# Tuning a minibinder against a DUF3052 protein

The target is the DUF3052 domain-containing protein from a Micrococcales bacterium.

Target sequence: MHGASSWPLRRKHVSADAGSIDPEEAQRRASALHLDAGMTVQELNWDEDADPVIRSGIEAVIGGDLVDEDFDDVVDAVVMWWRDDDGDLVDGLVDAIGPLADHGVIWLMTPKPGREGHIESEDIADAAPTAGLQQTSTISAGSFWQGTRLVAPRSKR

Starting binder sequence: GEEEYITLKEAFEILKELFKALGLPDAALETLMEIVKTRAARNGNKDRISKEDFDEAVRNYLARRERRSRKKEEYEERKRRGGERQ

Folding the sequences together gives this model.
């Protein structure tokens, strides 16, 4: 028993949907994110509670693997998993913006209402503009997660 | 007083030396400086940050990076020792 003392593996929810992945369902769910083939998509703050169907679907849509936090170049979009115990959401969003291309998108994945780690919609709505982002939509990202689309405003200037 | 705040220029110099000592990349330094600036602006400050906010921002950022490394190491260990579940 090794490395478990402060590891987030103690989370109550581990994705129970990891059994059999239906490729058509994965692709349908990922199509709602409006990502394109050839995009570089960074995944942040992954843990075992992340939804494997949406992750698989995203990789199918973009035609490649998600890159992780160690990727050190510009990305077209970010998928960030965030629970209420993951710290200051504004800090997390600023962290996600760093490698993001102009007009890039952050899909903020948070637990749905009633699930462990849920973040109130008011808190997301407050955090986004503080981090310099505009919330444009929210979708279902499986049985546990919702995705909130956040876009960097055109800096114009 | 003065000891409650540092300027953003002082914050940058502190972080530059810290990240050099820790071997962390320039991109990480720039990201943490944006976090520091955002926290300062949230409190109405354009050129300084409270020492409390600065210390918290630094601690939380480094903790996130450490959790990332630990999760990656534990994942690789599980793959070596037994069956993989994803």
């Amino acid at each position: 028993m090794h490395g478990a003392s402060s590891w987030p593996l103690r989370r109550k929810h581990v994705s129970a949907d990891a059994g059999s992945i239906d490729p058509e369902e994965a692709q349908r769910r990922a199509s709602a994110l409006h990502l394109d083939a050839g995009m570089t998509v960074q995944e942040l703050n992954w843990d075992e509670d992340a939804d494997p169907v949406i992750r698989s679907g995203i990789e199918a849509v973009i035609g490649g693997d998600l890159v992780d936090e160690d990727f050190d170049d510009v990305v077209d979009a970010v998928v960030m998993w965030w629970r209420d115990d993951d710290g200051d959401l504004v800090d997390g969003l600023v962290d996600a913006i760093g490698p993001l291309a102009d007009h890039g998108v952050i899909w903020l994945m948070t637990p749905k209402p009633g699930r462990e780690g849920h973040i109130e919609s008011e808190d997301i709505a407050d955090a986004a503009p503080t981090a310099g982002l505009q919330q444009t939509s929210t979708i279902s990202a499986g049985s546990f997660w919702q995705g909130t689309r956040l876009v960097a405003p055109r800096s114009k200037r | 007083g003065e000891e409650e705040y540092i300027t953003l220029k002082e914050a940058f110099e502190i972080l530059k030396e810290l990240f050099k000592a820790l071997g962390l990349p320039d991109a990480a330094l720039e990201t943490l400086m944006e976090i520091v600036k955002t926290r300062a602006a949230r409190n109405g400050n354009k050129d300084r940050i409270s020492k409390e906010d600065f210390d918290e921002a630094v601690r939380n950022y480094l903790a996130r990076r450490e959790r990332r490394s630990r999760k990656k190491e534990e994942y690789e260990e599980r793959k070596r020792r037994g069956g993989e579940r994803q």

All structures and binding effects described here come from computational prediction, not from laboratory measurement.

## 1. R39→K

R39→K, in the binder's second helix, is predicted to be very harmful. R39 forms salt bridges with the target's D88 and D91, whereas the lysine variant has no reliable bound arrangement. The charge is unchanged, so arginine's reach and broad guanidinium group probably matter. The starting design remains the running best.

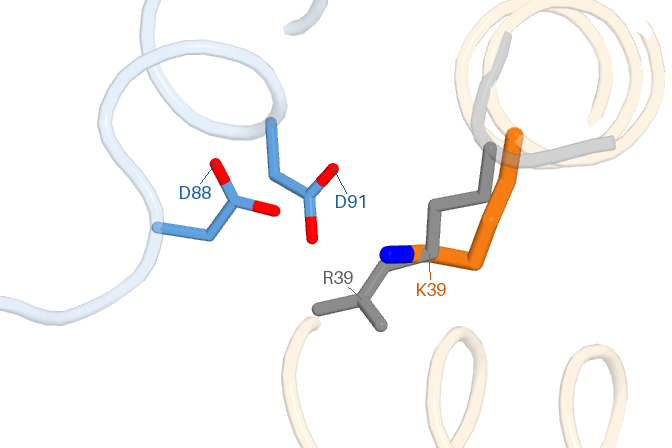
R39→K beside target D88 and D91, with the old side chain in gray, the new one in orange and target residues in blue. Each close-up shows one of several predicted models, with close polar atoms joined by dashes; the discussion ignores those that don't recur across predictions.

## 2. E34→A

Also in the second helix, E34→A is predicted to be harmless. Both side chains only graze the target's V94, suggesting that the glutamate contributes little. The binder shifts and its Y75 meets target W46, without net benefit, so the mutation is not kept.

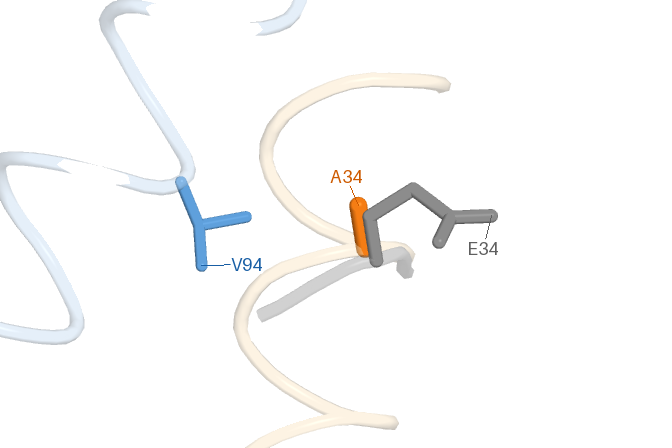
E34→A near target V94.

## 3. R42→P

The prediction for R42→P is that it is severely harmful. R42 pairs with the target's D88 and D91 and rests against V90 and T130. With proline, no convincing complex emerges. Proline removes the charge and may also distort the second helix, and this variant cannot separate those effects.

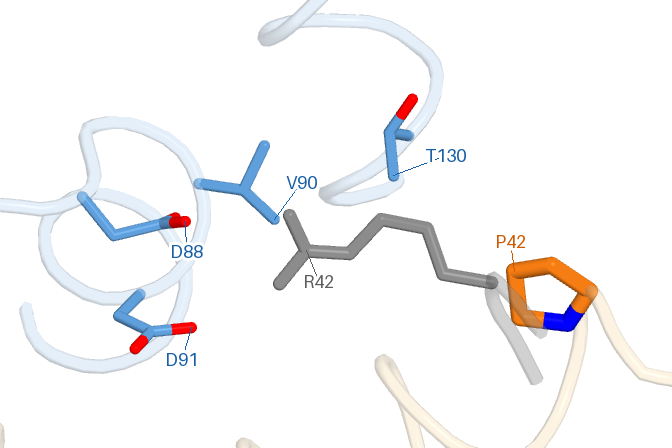
R42→P with target D88, V90, D91 and T130.

## 4. K71→Q

In the third helix, K71→Q is predicted to be harmless. The lysine hydrogen-bonds to the backbone of target W46, while the glutamine lies against D47 in a shifted complex. The exchange appears roughly even and is not carried forward.

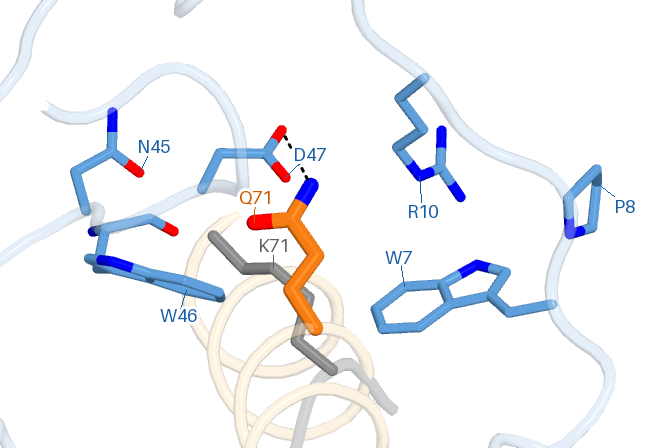
K71→Q near target N45, W46 and D47.

## 5. R64→H

R64→H is predicted to be strongly harmful. From the third helix, R64 lies against target W82 and forms a salt bridge with D95. The histidine variant cannot be placed on the target with confidence. Shorter and mostly uncharged, histidine probably cannot serve both the aromatic ring and the acid.

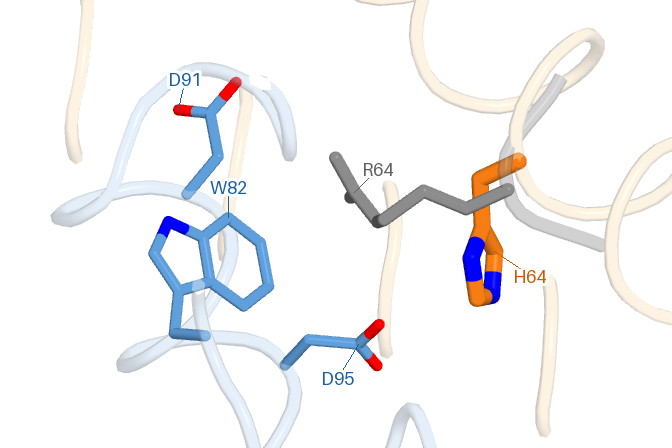
R64→H laid onto the earlier design's pose, with target W82, D91 and D95.

## 6. T38→F

Substituting T38→F in the second helix is predicted to be very harmful. The small threonine sits against target V94, and with phenylalanine the model finds no dependable docking. A likely reason is that the ring is too bulky for this close approach.

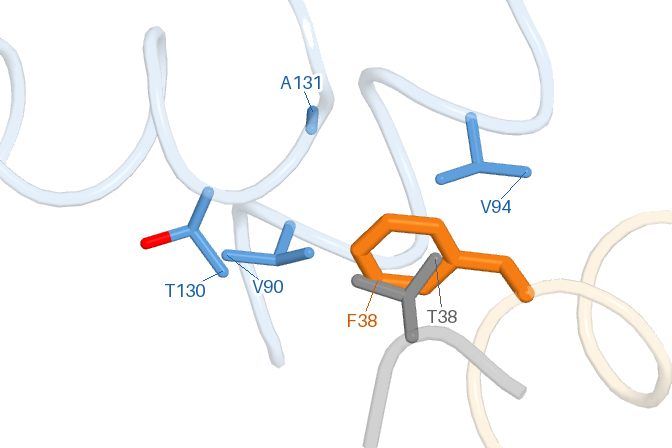
T38→F with target V90, V94, T130 and A131.

## 7. R68→M

R68→M, in the third helix, is predicted to be helpful. The arginine rests on target E69 without a salt bridge. Methionine keeps that contact and adds L44 and N45, plausibly because its flexible, nonpolar chain suits the leucine's surroundings. As the binder shifts, its K71 meets target D47, although its E74 approaches the like-charged target E48. This variant becomes the running best.

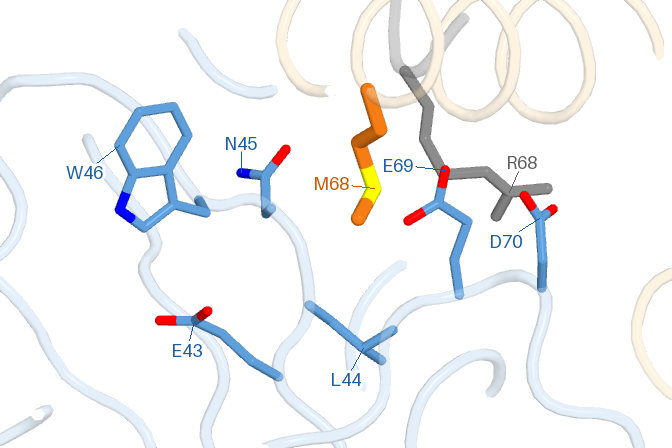
R68→M near target L44, N45 and E69.

## 8. K72→V

Against the new running best, K72→V is predicted to be harmful. This third-helix lysine forms salt bridges with the target's D68 and D70, while valine makes no lasting contact. The binder moves and E74 leaves target E48, but any relief from that repulsion seems outweighed by the lost charge pairing.

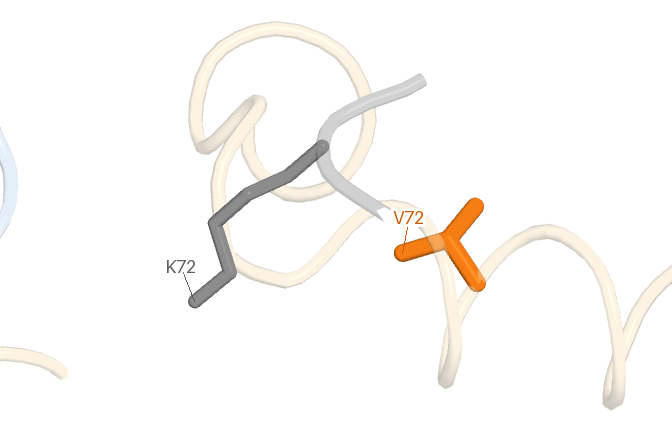
K72→V, with the old binder laid onto the new pose and no target residue close enough to draw.

## 9. E34→D

Shortening a side chain with E34→D is predicted to be harmless. Aspartate, like glutamate, only brushes target V94. Binder E74 again moves away from target E48, with no evident gain, so that repulsion may be minor. The running best keeps E34.

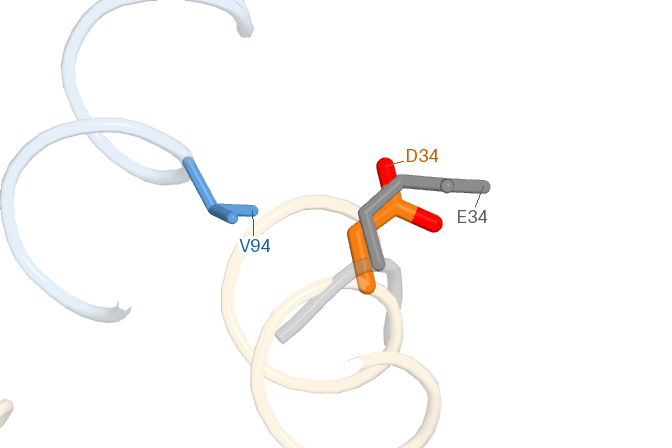
E34→D beside target V94.

## 10. F12→Y

F12→Y, in the first helix, is predicted to be harmless. Neither ring makes sustained contact with the target, and the binder appears to tolerate the added hydroxyl. The mutation is not retained.

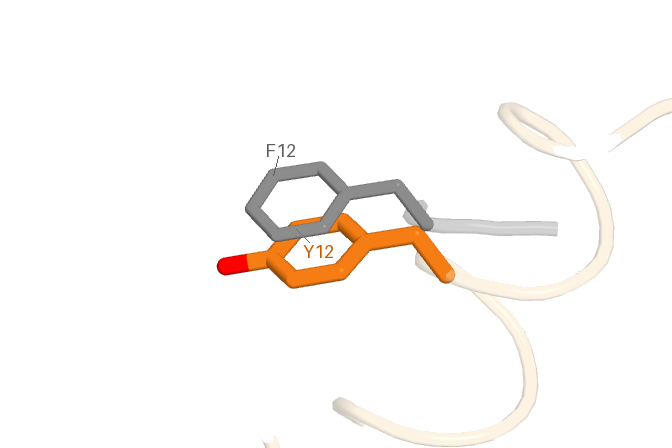
F12→Y, with no target residue within drawing range.

## 11. R64→N

Compared with the running best, R64→N is predicted to be harmful. Arginine's contact with target W82 and salt bridge with D95 give way to a faint touch on N45. A new backbone hydrogen bond between binder S69 and target E69 does not compensate. As with histidine, the missing length and charge are the likely cause.

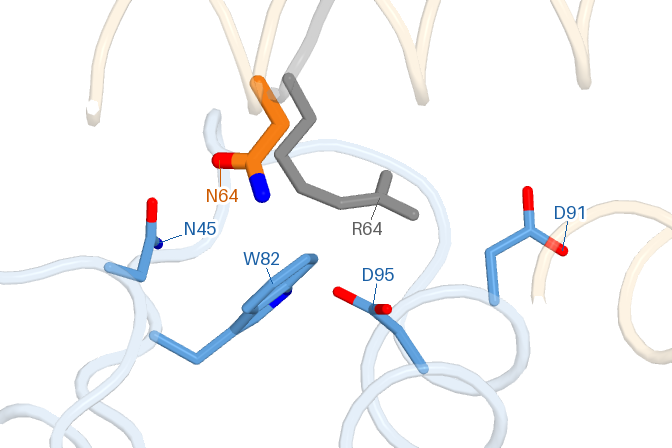
R64→N with target N45, W82, D91 and D95.

## 12. F19→V

For F19→V, in the first helix, the predicted effect is very helpful. Neither residue has a stable contact with the target. Elsewhere, binder R42 regains the salt bridge to target D91 seen in the starting design. The smaller side chain might let the helices settle differently, but the contacts do not explain so large a gain. R68→M/F19→V becomes the running best.

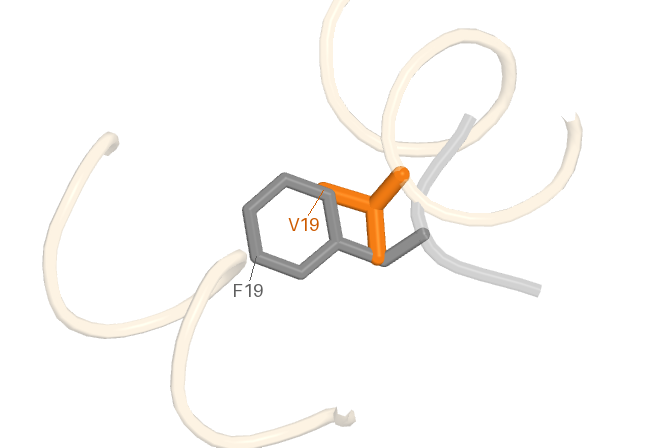
F19→V, with no target residue near enough to show.

## 13. R42→E

The charge reversal R42→E is predicted to be severely harmful. Arginine bridges to target D88 and D91 and lies against V90 and T130, whereas glutamate yields no credible complex. It would face acids that repel it. Since glutamate is comfortable in helices, this suggests that the proline result also reflects the loss of arginine itself.

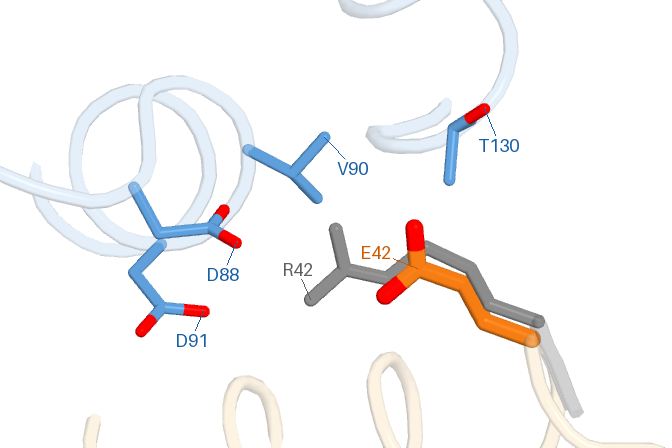
R42→E with target D88, V90, D91 and T130.

## 14. K72→Y

K72→Y is predicted to be strongly harmful. In the current running best, lysine lies against target D68 and forms a salt bridge with it. Tyrosine instead hydrogen-bonds to target E43 and leans on W46. The binder shifts, and its R42 loses the bridge to target D91. The new contacts seem a poor substitute for the charge pairing.

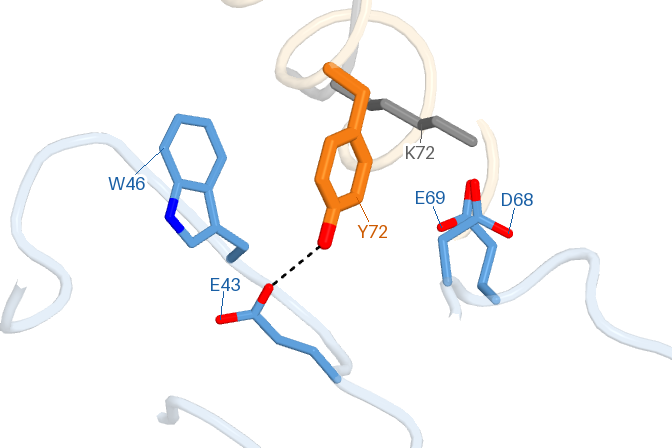
K72→Y among target E43, W46, D68 and E69.

## 15. K72→L

The mutation K72→L is predicted to be very harmful too. Leucine abandons target D68 for W46 and the complex rearranges. Binder M68 gains contact with target W46 and D68, and R39 packs against target D91, but R42 loses its bridge to D91. Valine, tyrosine and leucine all lack the positive charge that this acidic loop appears to favor.

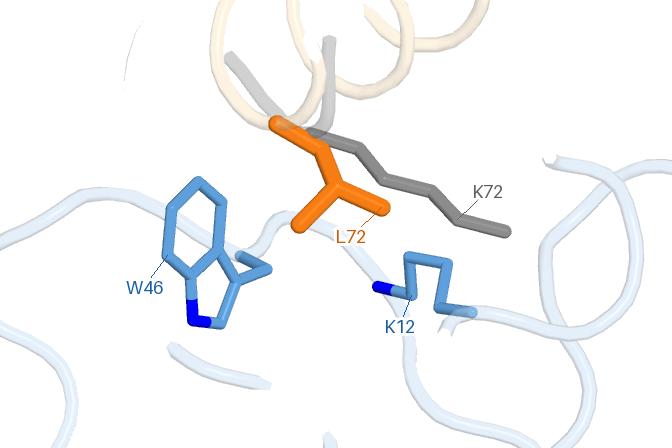
K72→L near target K12 and W46, with the old binder laid onto the new pose.

## 16. E77→I

Further along the third helix, E77→I is predicted to be harmless. Neither side chain holds a contact with the target. Binder R42 loses its bridge to target D91 here as well, so that bridge alone is unlikely to explain the larger effects in other variants. The running best is unchanged.

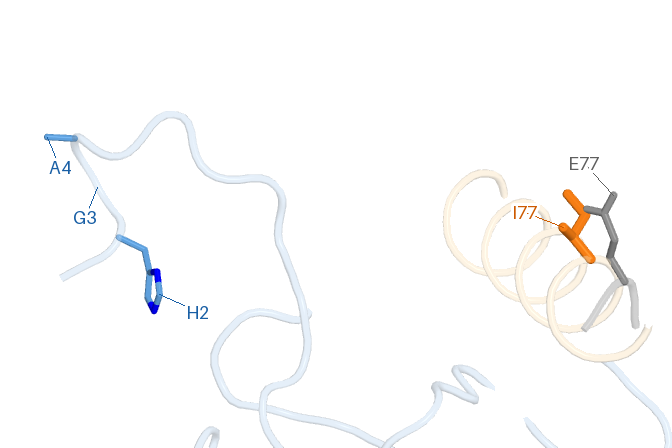
E77→I near target H2, G3 and A4.

## 17. M68→K

M68→K is predicted to be strongly harmful. Methionine touches target L44, N45 and E69, while lysine keeps only E69 as the binder shifts. This echoes the original arginine. Despite the neighboring acid, the position seems better served by nonpolar packing than by positive charge.

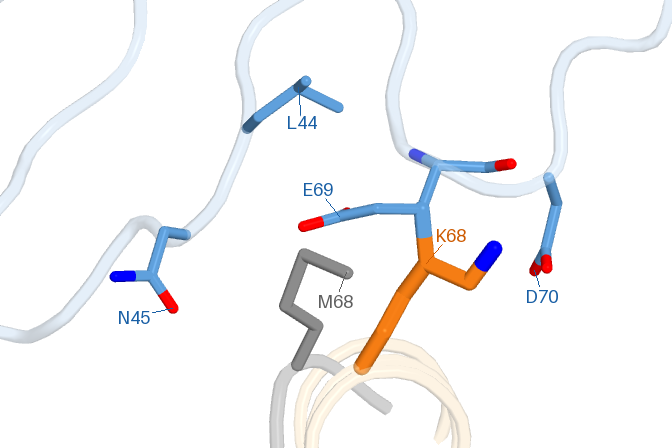
M68→K with target L44, N45, E69 and D70.

## 18. E34→Y

With E34→Y, the change is predicted to be harmful. Where glutamate barely reaches target V94, tyrosine lies against V94 and I97 and hydrogen-bonds to the backbone of A131. These added contacts do not explain the decline. Since alanine and aspartate are tolerated, the ring's bulk may carry a cost.

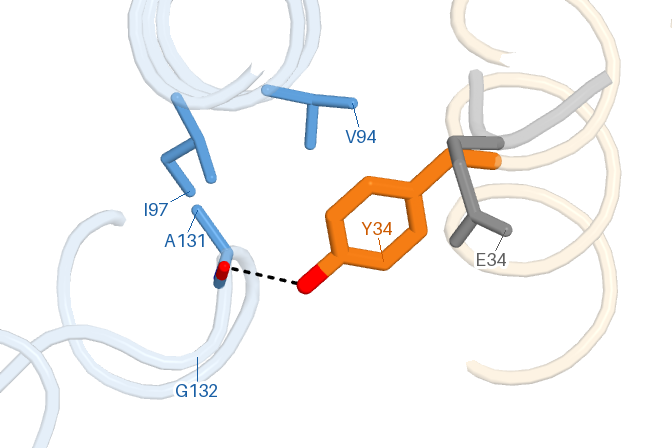
E34→Y with target V94, I97, A131 and G132.

## What this target wants from a binder

The best design overall carries F19→V/R68→M. It is predicted to bind far better than the starting design, with a confidently modelled interface.

Final binder sequence: GEEEYITLKEAFEILKELVKALGLPDAALETLMEIVKTRAARNGNKDRISKEDFDEAVRNYLARRERMSRKKEEYEERKRRGGERQ

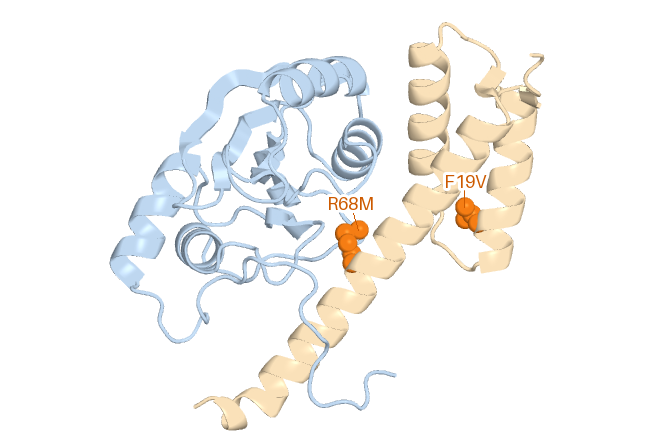
The final complex, with the target in pale blue, the binder in pale orange and the side chains that differ from the start as orange spheres.

Along the binder's second helix, the predictions favor arginines at 39 and 42, facing target D88 and D91. Even lysine falls short at 39. They also favor a small residue at 38, against target V94. Binder T31 and I35 add packing on the same target helix, though neither is varied here.

Along the third helix, the predictions favor arginine at 64 for target W82 and D95, nonpolar methionine at 68 for target L44, N45 and E69, and lysine at 72 for target D68. Binder K71, Y75 and R78 extend the interface along the target's W46–E48 loop. Away from the interface, valine is favored over phenylalanine at binder position 19, for reasons that remain uncertain.

The changes to avoid, by these predictions, are replacing R39, R42, R64 or K72, putting positive charge at 68, and placing large rings at 34 or 38. Extra contacts alone do not ensure better predicted binding, and this acidic surface appears to reward positive charge where it can pair with a carboxylate.